# Fitting a minibinder to a helix of a MazG-like protein

A tryptophan stands near one end of the helical site on our target, a MazG-like family protein from Alicyclobacillaceae. Beyond it run glutamates and a serine, then a patch of hydrophobic and basic side chains. All the structures and binding effects described here are computational predictions, with nothing measured.

Target sequence: MRNFQRNDVDIAKNIRMIEWLKTELLENVSGLFRGFLKGNESVLLDFLSNIVVFSYILARRLGIDFHELDRSVLQKVDRSIELGHEVEEWYGDLSGLQEHMKRKR

Starting binder: SLEEDLKLLEVFAPIAKKLVVDDKLASIYNKFVSAIEKFKDDGAKSPELAATAFEIFEEFAKEYKKRLMQ

Computed backbone of the complex, before any changes:
């Protein structure tokens, strides 16, 4: 009985945390767009950092651990390079990110 | 571009509408929609009007998050 009631409270808390994290992501995307509009580039790093951090925390709340997300990001980068994505063709930025991620292993 | 800013704001509006659960959120939501309409009525040419709409959406999001932290 206590474990059943504990699990229900934990499930409800997790649902609220997921909704909080989704809302936080929307807020930071809004802040990023507003930062571009006001020409305040000093705040852009903060919004980008928050988007990355909360993406990892949201993934964890959904059952995706940090290492799984890292692998998925690297696989997406690798595949985009192989398919000739425009971002790679412009400045080699996907190759730059790939090198960065592999070096930090 | 300001066209992309308007598109994003128009995505946020129905999301915010679904989250209105009390009079305070309804008030901020109404301000948000009014700011979007003002941006559109200006021909979507004012970065300041777009920025105001984003700021009000962030105000809405902060207020909604308070409901989640009970």
């Amino acid at each position: 009985m206590r474990n059943f009631q504990r699990n229900d409270v934990d499930i409800a808390k997790n649902i609220r945390m997921i909704e909080w994290l989704k809302t936080e992501l929307l807020e930071n995307v809004s802040g990023l767009f507003r930062g571009f509009l006001k020409g305040n580039e000093s705040v852009l790093l903060d919004f980008l950092s928050n988007i990355v951090v909360f993406s990892y925390i949201l993934a964890r709340r959904l059952g995706i651990d940090f290492h799984e997300l890292d692998r998925s990001v690297l696989q997406k980068v690798d595949r985009s390079i192989e398919l000739g994505h425009e971002v790679e063709e412009w400045y080699g930025d996907l190759s730059g990110l790939q090198e960065h991620m592999k070096r930090k292993r | 571009s300001l066209e992309e800013d308007l598109k994003l704001l128009e995505v946020f509006a129905p999301i915010a509408k679904k989250l209105v659960v009390d009079d305070k959120l309804a008030s901020i939501y109404n301000k948000f929609v009014s700011a979007i309409e003002k941006f559109k009525d200006d021909g979507a040419k004012s970065p300041e009007l777009a920025a105001t709409a984003f700021e009000i959406f962030e105000e809405f999001a902060k207020e909604y998050k308070k409901r989640l932290m009970q």

The binder has three helices, and the third lies along the site, from A50 and A51 beside target L37 to M69 beside target W20. The first contributes D5, L8 and F12. Each trial makes replacements in the best design so far, which we call the parent.

## Trial 1: A61H

Relative to the parent, A61H makes a far poorer predicted binder. The alanine sits on the third helix against target E27, and with histidine there the model cannot place the binder reliably. A rigid, polar ring probably fits badly so close to the target helix.

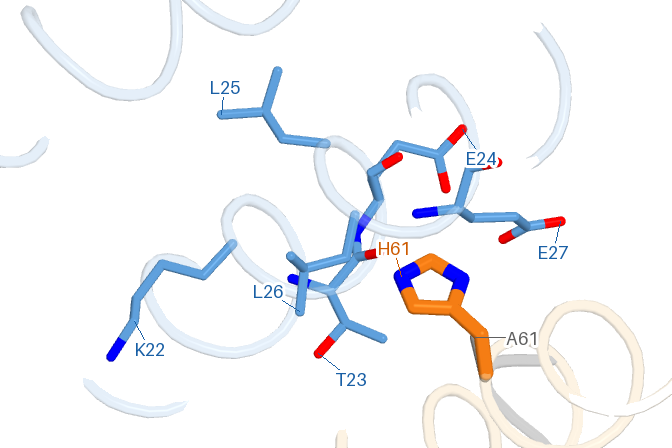
A61H laid onto the parent's pose near target T23, L26 and E27, with the old side chain gray, the new one orange and target residues blue. Each close-up shows one of several predicted models, with close polar atoms joined by dashes; the text goes by what most predictions agree on, which may be fewer bonds.

## Trial 2: A50V and E58M

From what the model says, A50V with E58M likely diminishes binding. Valine keeps the alanine's contact with target L37. Methionine lies against target E27, S30, G31 and F47, but cannot reproduce the glutamate's hydrogen bond to S30 or its salt bridge with R34. Binder E55 pairs with R34 instead. The loss of E58's polar bonds is the likelier cause, though the two replacements are not separated.

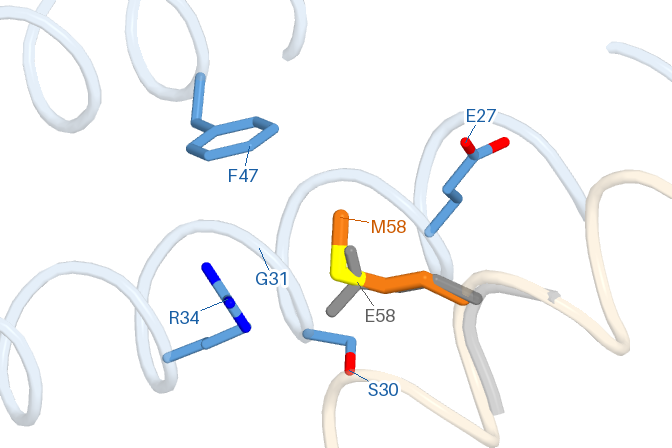
E58M among target E27, S30, G31, R34 and F47.

## Trial 3: K62P

With K62P in place, the binder appears to underperform the parent badly. The lysine forms a salt bridge with target E27, whereas the proline variant has no dependable docking position. Proline removes the charge and a backbone hydrogen-bond donor, so it may also distort the main binding helix.

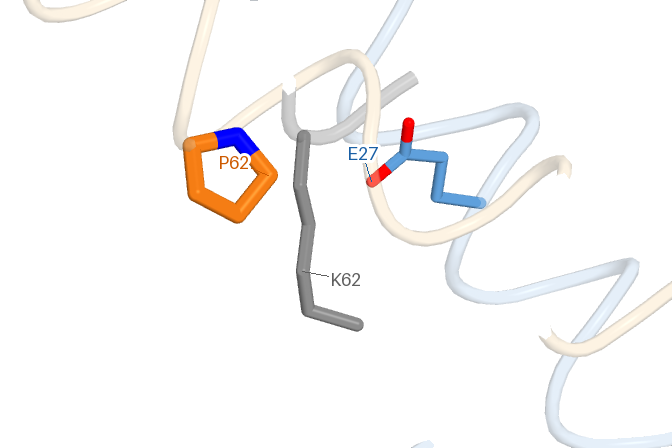
K62P beside target E27.

## Trial 4: F12Y and A61V

F12Y with A61V is a large predicted loss for binding. Binder F12 rests on target L26 and S30, and A61 on E27, but the variant's placement is uncertain. The added hydroxyl may be hard to bury, or valine, branched next to the backbone, may sit poorly in the helix.

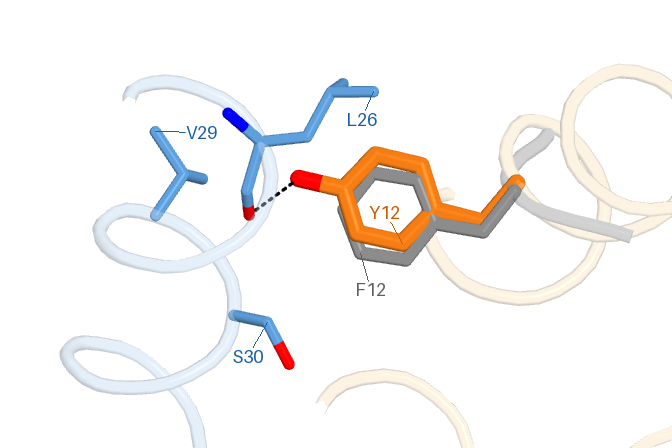
F12Y near target L26, V29 and S30.

## Trial 5: F12L, A51E and A61I

Carrying F12L, A51E and A61I, the binder is expected to bind far worse than the parent. No convincing complex emerges, so we can only infer why. Leucine shrinks the side chain facing target L26, glutamate brings a charge beside hydrophobic target L37, and isoleucine is branched much like valine. Any of them could be responsible.

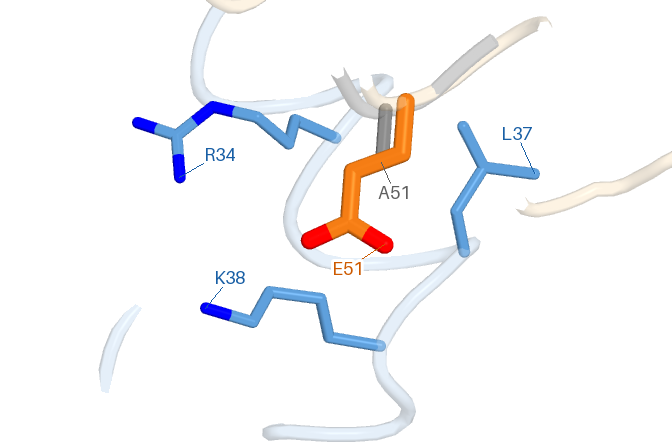
A51E near target R34, L37 and K38.

## Trial 6: F12A, F54L and F57I

Relative to the parent, F12A, F54L and F57I make a much weaker binder in the model. The three phenylalanines surround target S30, with F12 and F57 also covering L26, and F54 reaching F33, R34 and L37. Without them the binder finds no well-defined position, plausibly because smaller side chains leave both the interface and its own core underfilled.

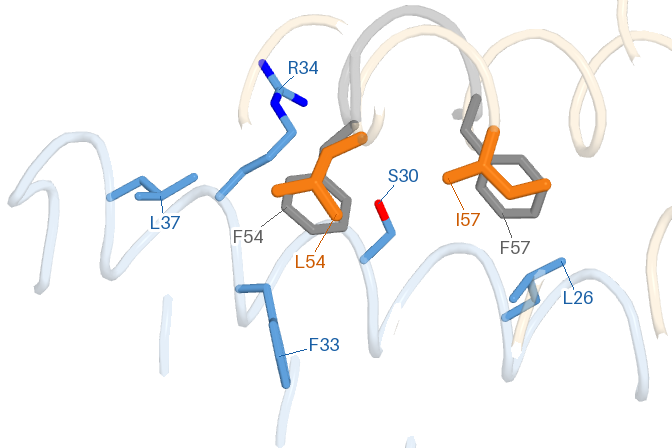
F54L and F57I facing target L26, S30, F33, R34 and L37.

## Trial 7: F54Y

The model says F54Y likely enhances binding. Tyrosine keeps the phenylalanine's contacts with target S30, F33, R34 and L37, including the backbone hydrogen bond to S30. Nearby, binder A50 and A51 leave target L37, and A51 meets R34. These shifts do not clearly explain the gain, although a ring with a polar tip may suit a partly charged surface. This variant becomes the parent.

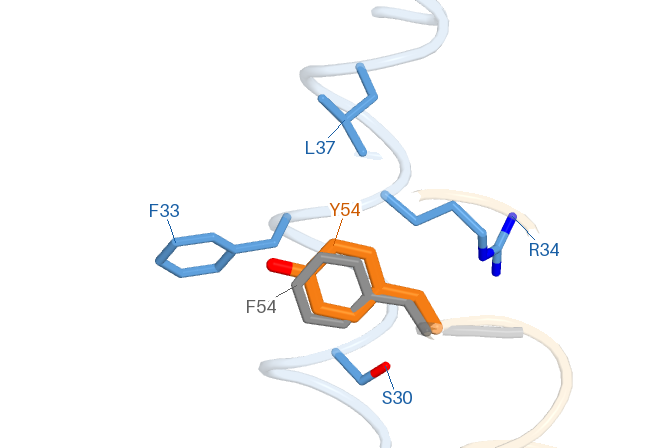
F54Y against target S30, F33, R34 and L37.

## Trial 8: E58L and M69F

With E58L and M69F in place, the binder is predicted to fall far short of the parent. There, binder E58 bonds to target S30, R34 and the backbone of G31, while M69 leans on target W20. The variant cannot be docked with confidence. Leucine can make none of the glutamate's polar bonds, a likely cost, though the stiffer ring beside W20 may contribute.

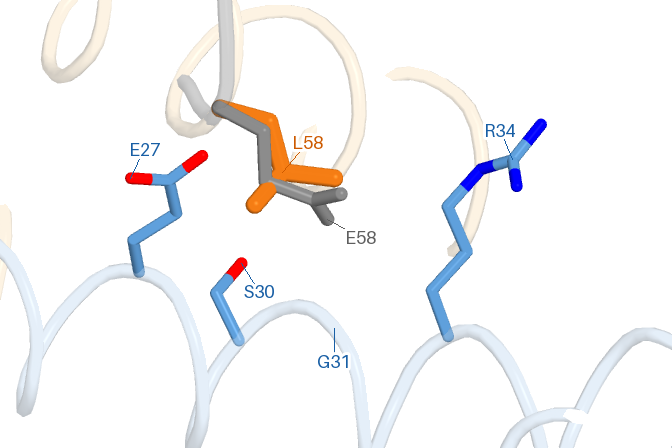
E58L near target E27, S30, G31 and R34.

## Trial 9: A51V, Y54E and L68F

Together, A51V, Y54E and L68F are a heavy loss for computed binding. In the parent, A51 touches target R34, Y54 spans S30 to L37, and L68 lies against E19 and W20, its backbone bonded to R16. The variant has no trustworthy binding mode. My main suspect is Y54E, which swaps a broad ring for a charge beside target F33 and L37.

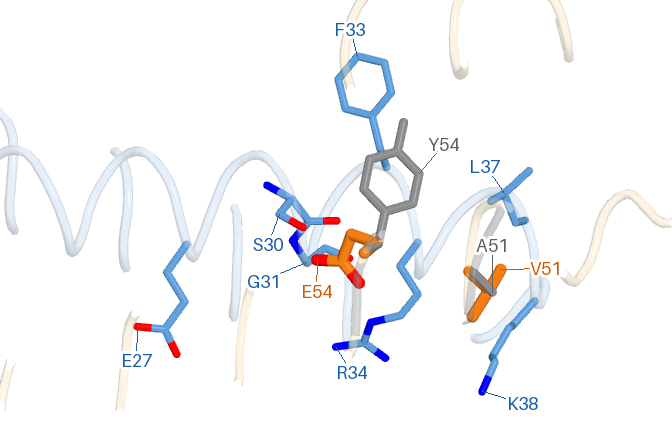
Y54E and A51V laid onto the parent's pose near target S30, F33, R34, L37 and K38.

## Trial 10: Y54M, K62R and Y64F

Carrying Y54M, K62R and Y64F, the binder is modelled as binding much worse than the parent, and its position is unresolved. Methionine gives up the flat ring over target F33 and L37, and phenylalanine lacks the hydroxyl with which binder Y64 bonds to target E19. Arginine preserves the charge facing target E27, making it the least likely culprit.

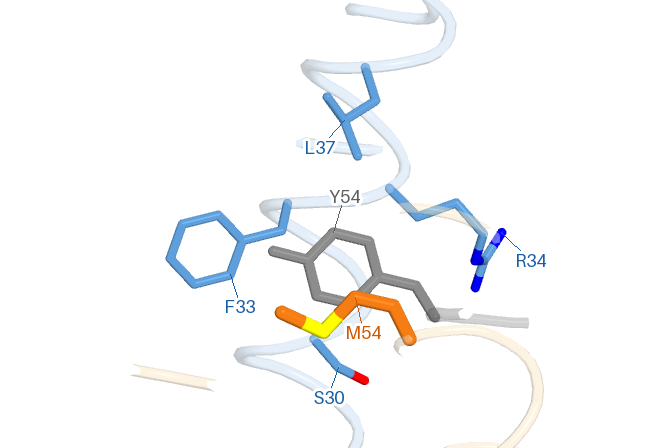
Y54M near target S30, F33, R34 and L37.

## Trial 11: L8A, I15V and E58K

Relative to the parent, L8A, I15V and E58K yield a far poorer predicted binder, again without a settled placement. The first two shorten first-helix side chains that meet target F33 and graze L26, respectively. E58K puts a positive charge where the glutamate pairs with target R34, so repulsion may compound the thinner packing.

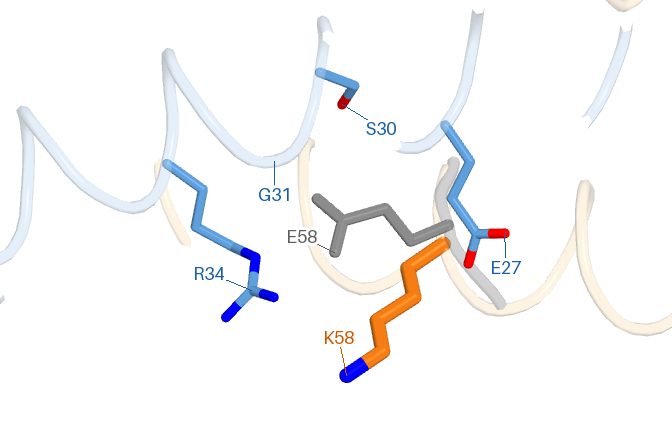
E58K near target E27, S30, G31 and R34.

## Trial 12: L19R, F32L and K62R

By the model's account, L19R, F32L and K62R likely strengthen binding. Binder L19 only brushes target E19, whereas arginine forms a salt bridge with it, despite the like charge of target K22 nearby. Binder R62 retains the bridge to target E27. Position 32, on the second helix, makes no lasting target contact with either residue, and binder F12 slips off target L26. The new salt bridge is an attractive explanation, but it is not tested alone. All three replacements pass into the new parent.

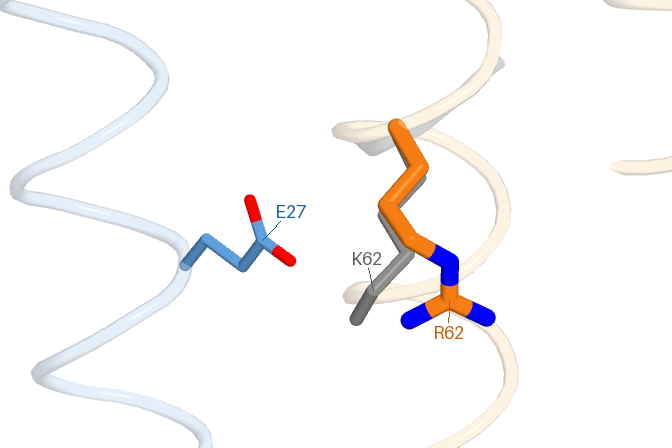
K62R beside target E27.

## Trial 13: A51V and F57Y

With A51V and F57Y in place, the binder appears to roughly match the parent in predicted binding. Valine extends the alanine's contact from target R34 to L37 and K38, and binder D5 also meets L37. Tyrosine covers target L26 and S30 just as phenylalanine does. The extra contact may be worth little, or the hydroxyl may offset it. The parent stays.

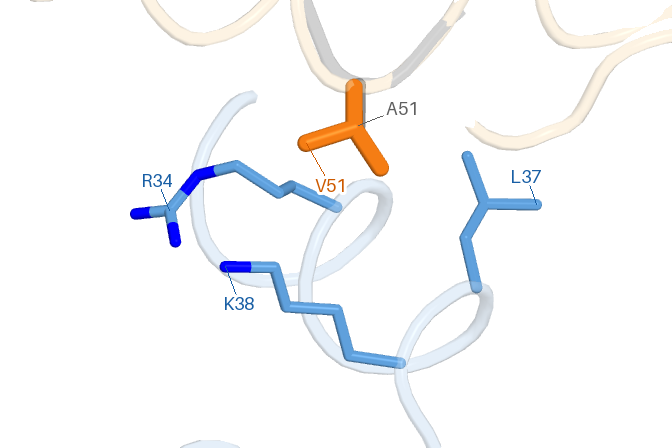
A51V against target R34, L37 and K38.

## Trial 14: Y54F, Y64N and Q70L

Y54F, Y64N and Q70L amount to a predicted loss for binding. Phenylalanine keeps the tyrosine's contacts, and position 70 only skims target R16 either way. Asparagine, however, loses Y64's hydrogen bond and packing with target E19 and merely grazes T23. Binder R19 also abandons target E19 for T23, while binder A51 and E55 lose their packing against target R34. Releasing E19 probably hurts, as may undoing the gain from trial 7.

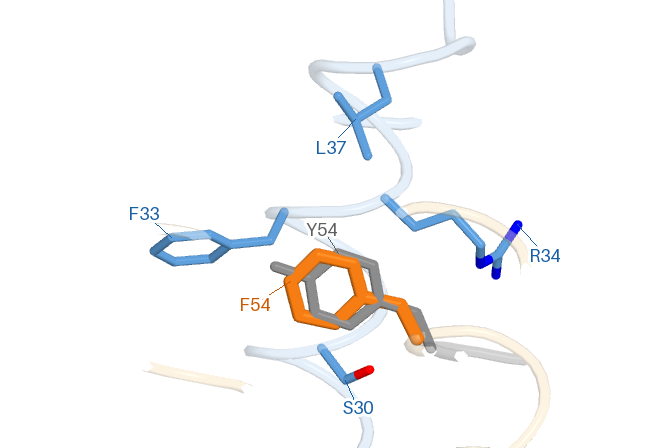
Y54F against target S30, F33, R34 and L37.

## Trial 15: A51I and A61L

Carrying A51I and A61L, the binder is expected to bind better than the parent. Isoleucine reaches target L37 and K38 as well as R34, and leucine spreads from target E27 onto T23 and L26. Binder Y54 loses its backbone bond to target S30, and Y64 its contact with T23. Both new side chains presumably fill space that alanine leaves open, and leucine, branching farther from the backbone, may fit position 61 more easily than valine or isoleucine. The pair is carried forward in the new parent.

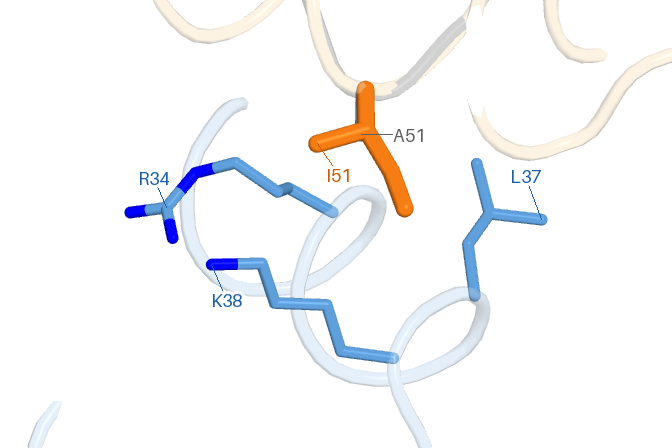
A51I against target R34, L37 and K38.

## Trial 16: F12M, R19V and R62H

Relative to the parent, F12M, R19V and R62H make a poorer binder in the prediction. Methionine trades the phenylalanine's contact with target S30 for L26, and binder D5 gains target L37. Valine loses the salt bridge to target E19, and histidine, shorter than arginine and mostly neutral, scarcely reaches target E27. Leaving these glutamates with less positive charge opposite them probably explains the decline.

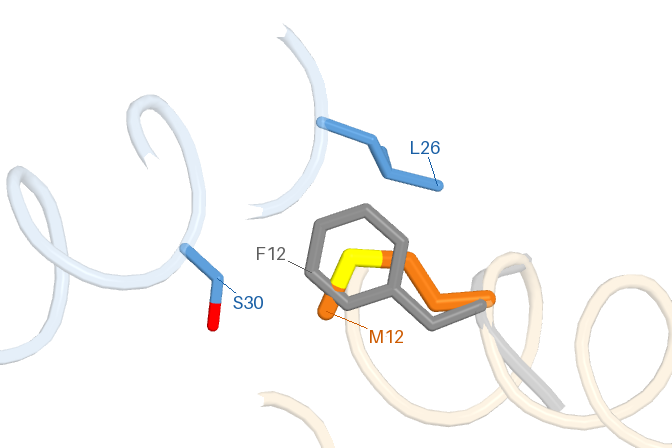
F12M near target L26 and S30.

## Trial 17: V11T, K31R and A44G

From what the model says, V11T, K31R and A44G likely have little effect on binding. They lie on the first helix, the second helix and a loop, and none holds a steady target contact before or after. Binder D5 picks up target L37 without evident benefit, and the parent is retained.

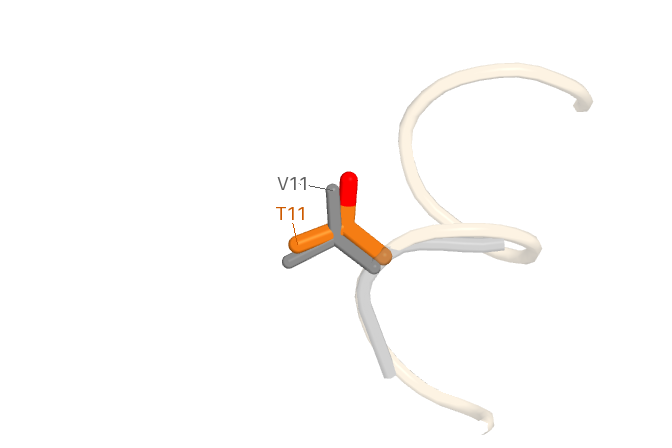
V11T, with no target residue close enough to be drawn.

## Trial 18: L61F

With L61F in place, the binder is predicted to underperform the parent. The ring keeps target T23 and E27 but misses L26, which leucine reaches. Although binder K65 gains contact with target E24, E58 stops packing against target E27 and R62 loses its salt bridge there. The ring seems too bulky or rigid to fit without disturbing its neighbors.

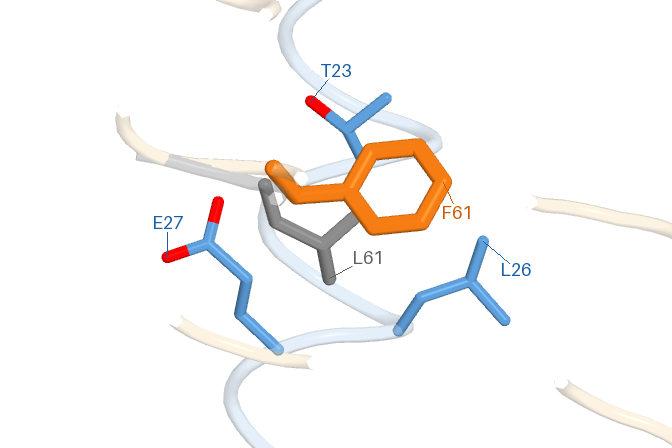
L61F near target T23, L26 and E27.

## What this target wants

The best design is the one from trial 15, predicted to bind far better than the start, with a confidently modelled interface. It carries L19R, F32L, A51I, F54Y, A61L and K62R.

Final binder: SLEEDLKLLEVFAPIAKKRVVDDKLASIYNKLVSAIEKFKDDGAKSPELAITAYEIFEEFLREYKKRLMQ

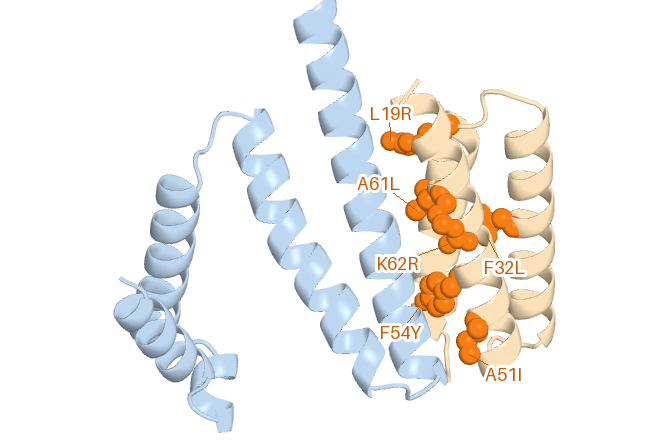
The whole final complex, with the target pale blue, the binder pale orange and the side chains that differ from the start as orange spheres.

The predictions favor a hydrophobic strip along the binder's third helix. They prefer an aromatic ring at 54, best as tyrosine, over target S30, F33, R34 and L37. Isoleucine at 51 against target R34, L37 and K38 works well together with leucine at 61 against T23, L26 and E27. Binder L8, F12, I15 and F57 cover the stretch from target L26 to F33, while L68 and M69 rest on target W20.

Along that strip, they favor matched polar partners: glutamate at 58 for target S30 and R34, and at 55 for K38; arginine or lysine at 62 for E27; lysine at 65 for E24 and E27; and arginine at 19 with tyrosine at 64 for target E19. Many of these preferences are inferred from combined replacements or from contacts alone.

The clearest things to avoid are proline at 62 and histidine or phenylalanine at 61, each of which lowers predicted binding by itself. Every variant that loses the glutamate at 58 or the ring at 54 also fares worse, so the predictions favor keeping both.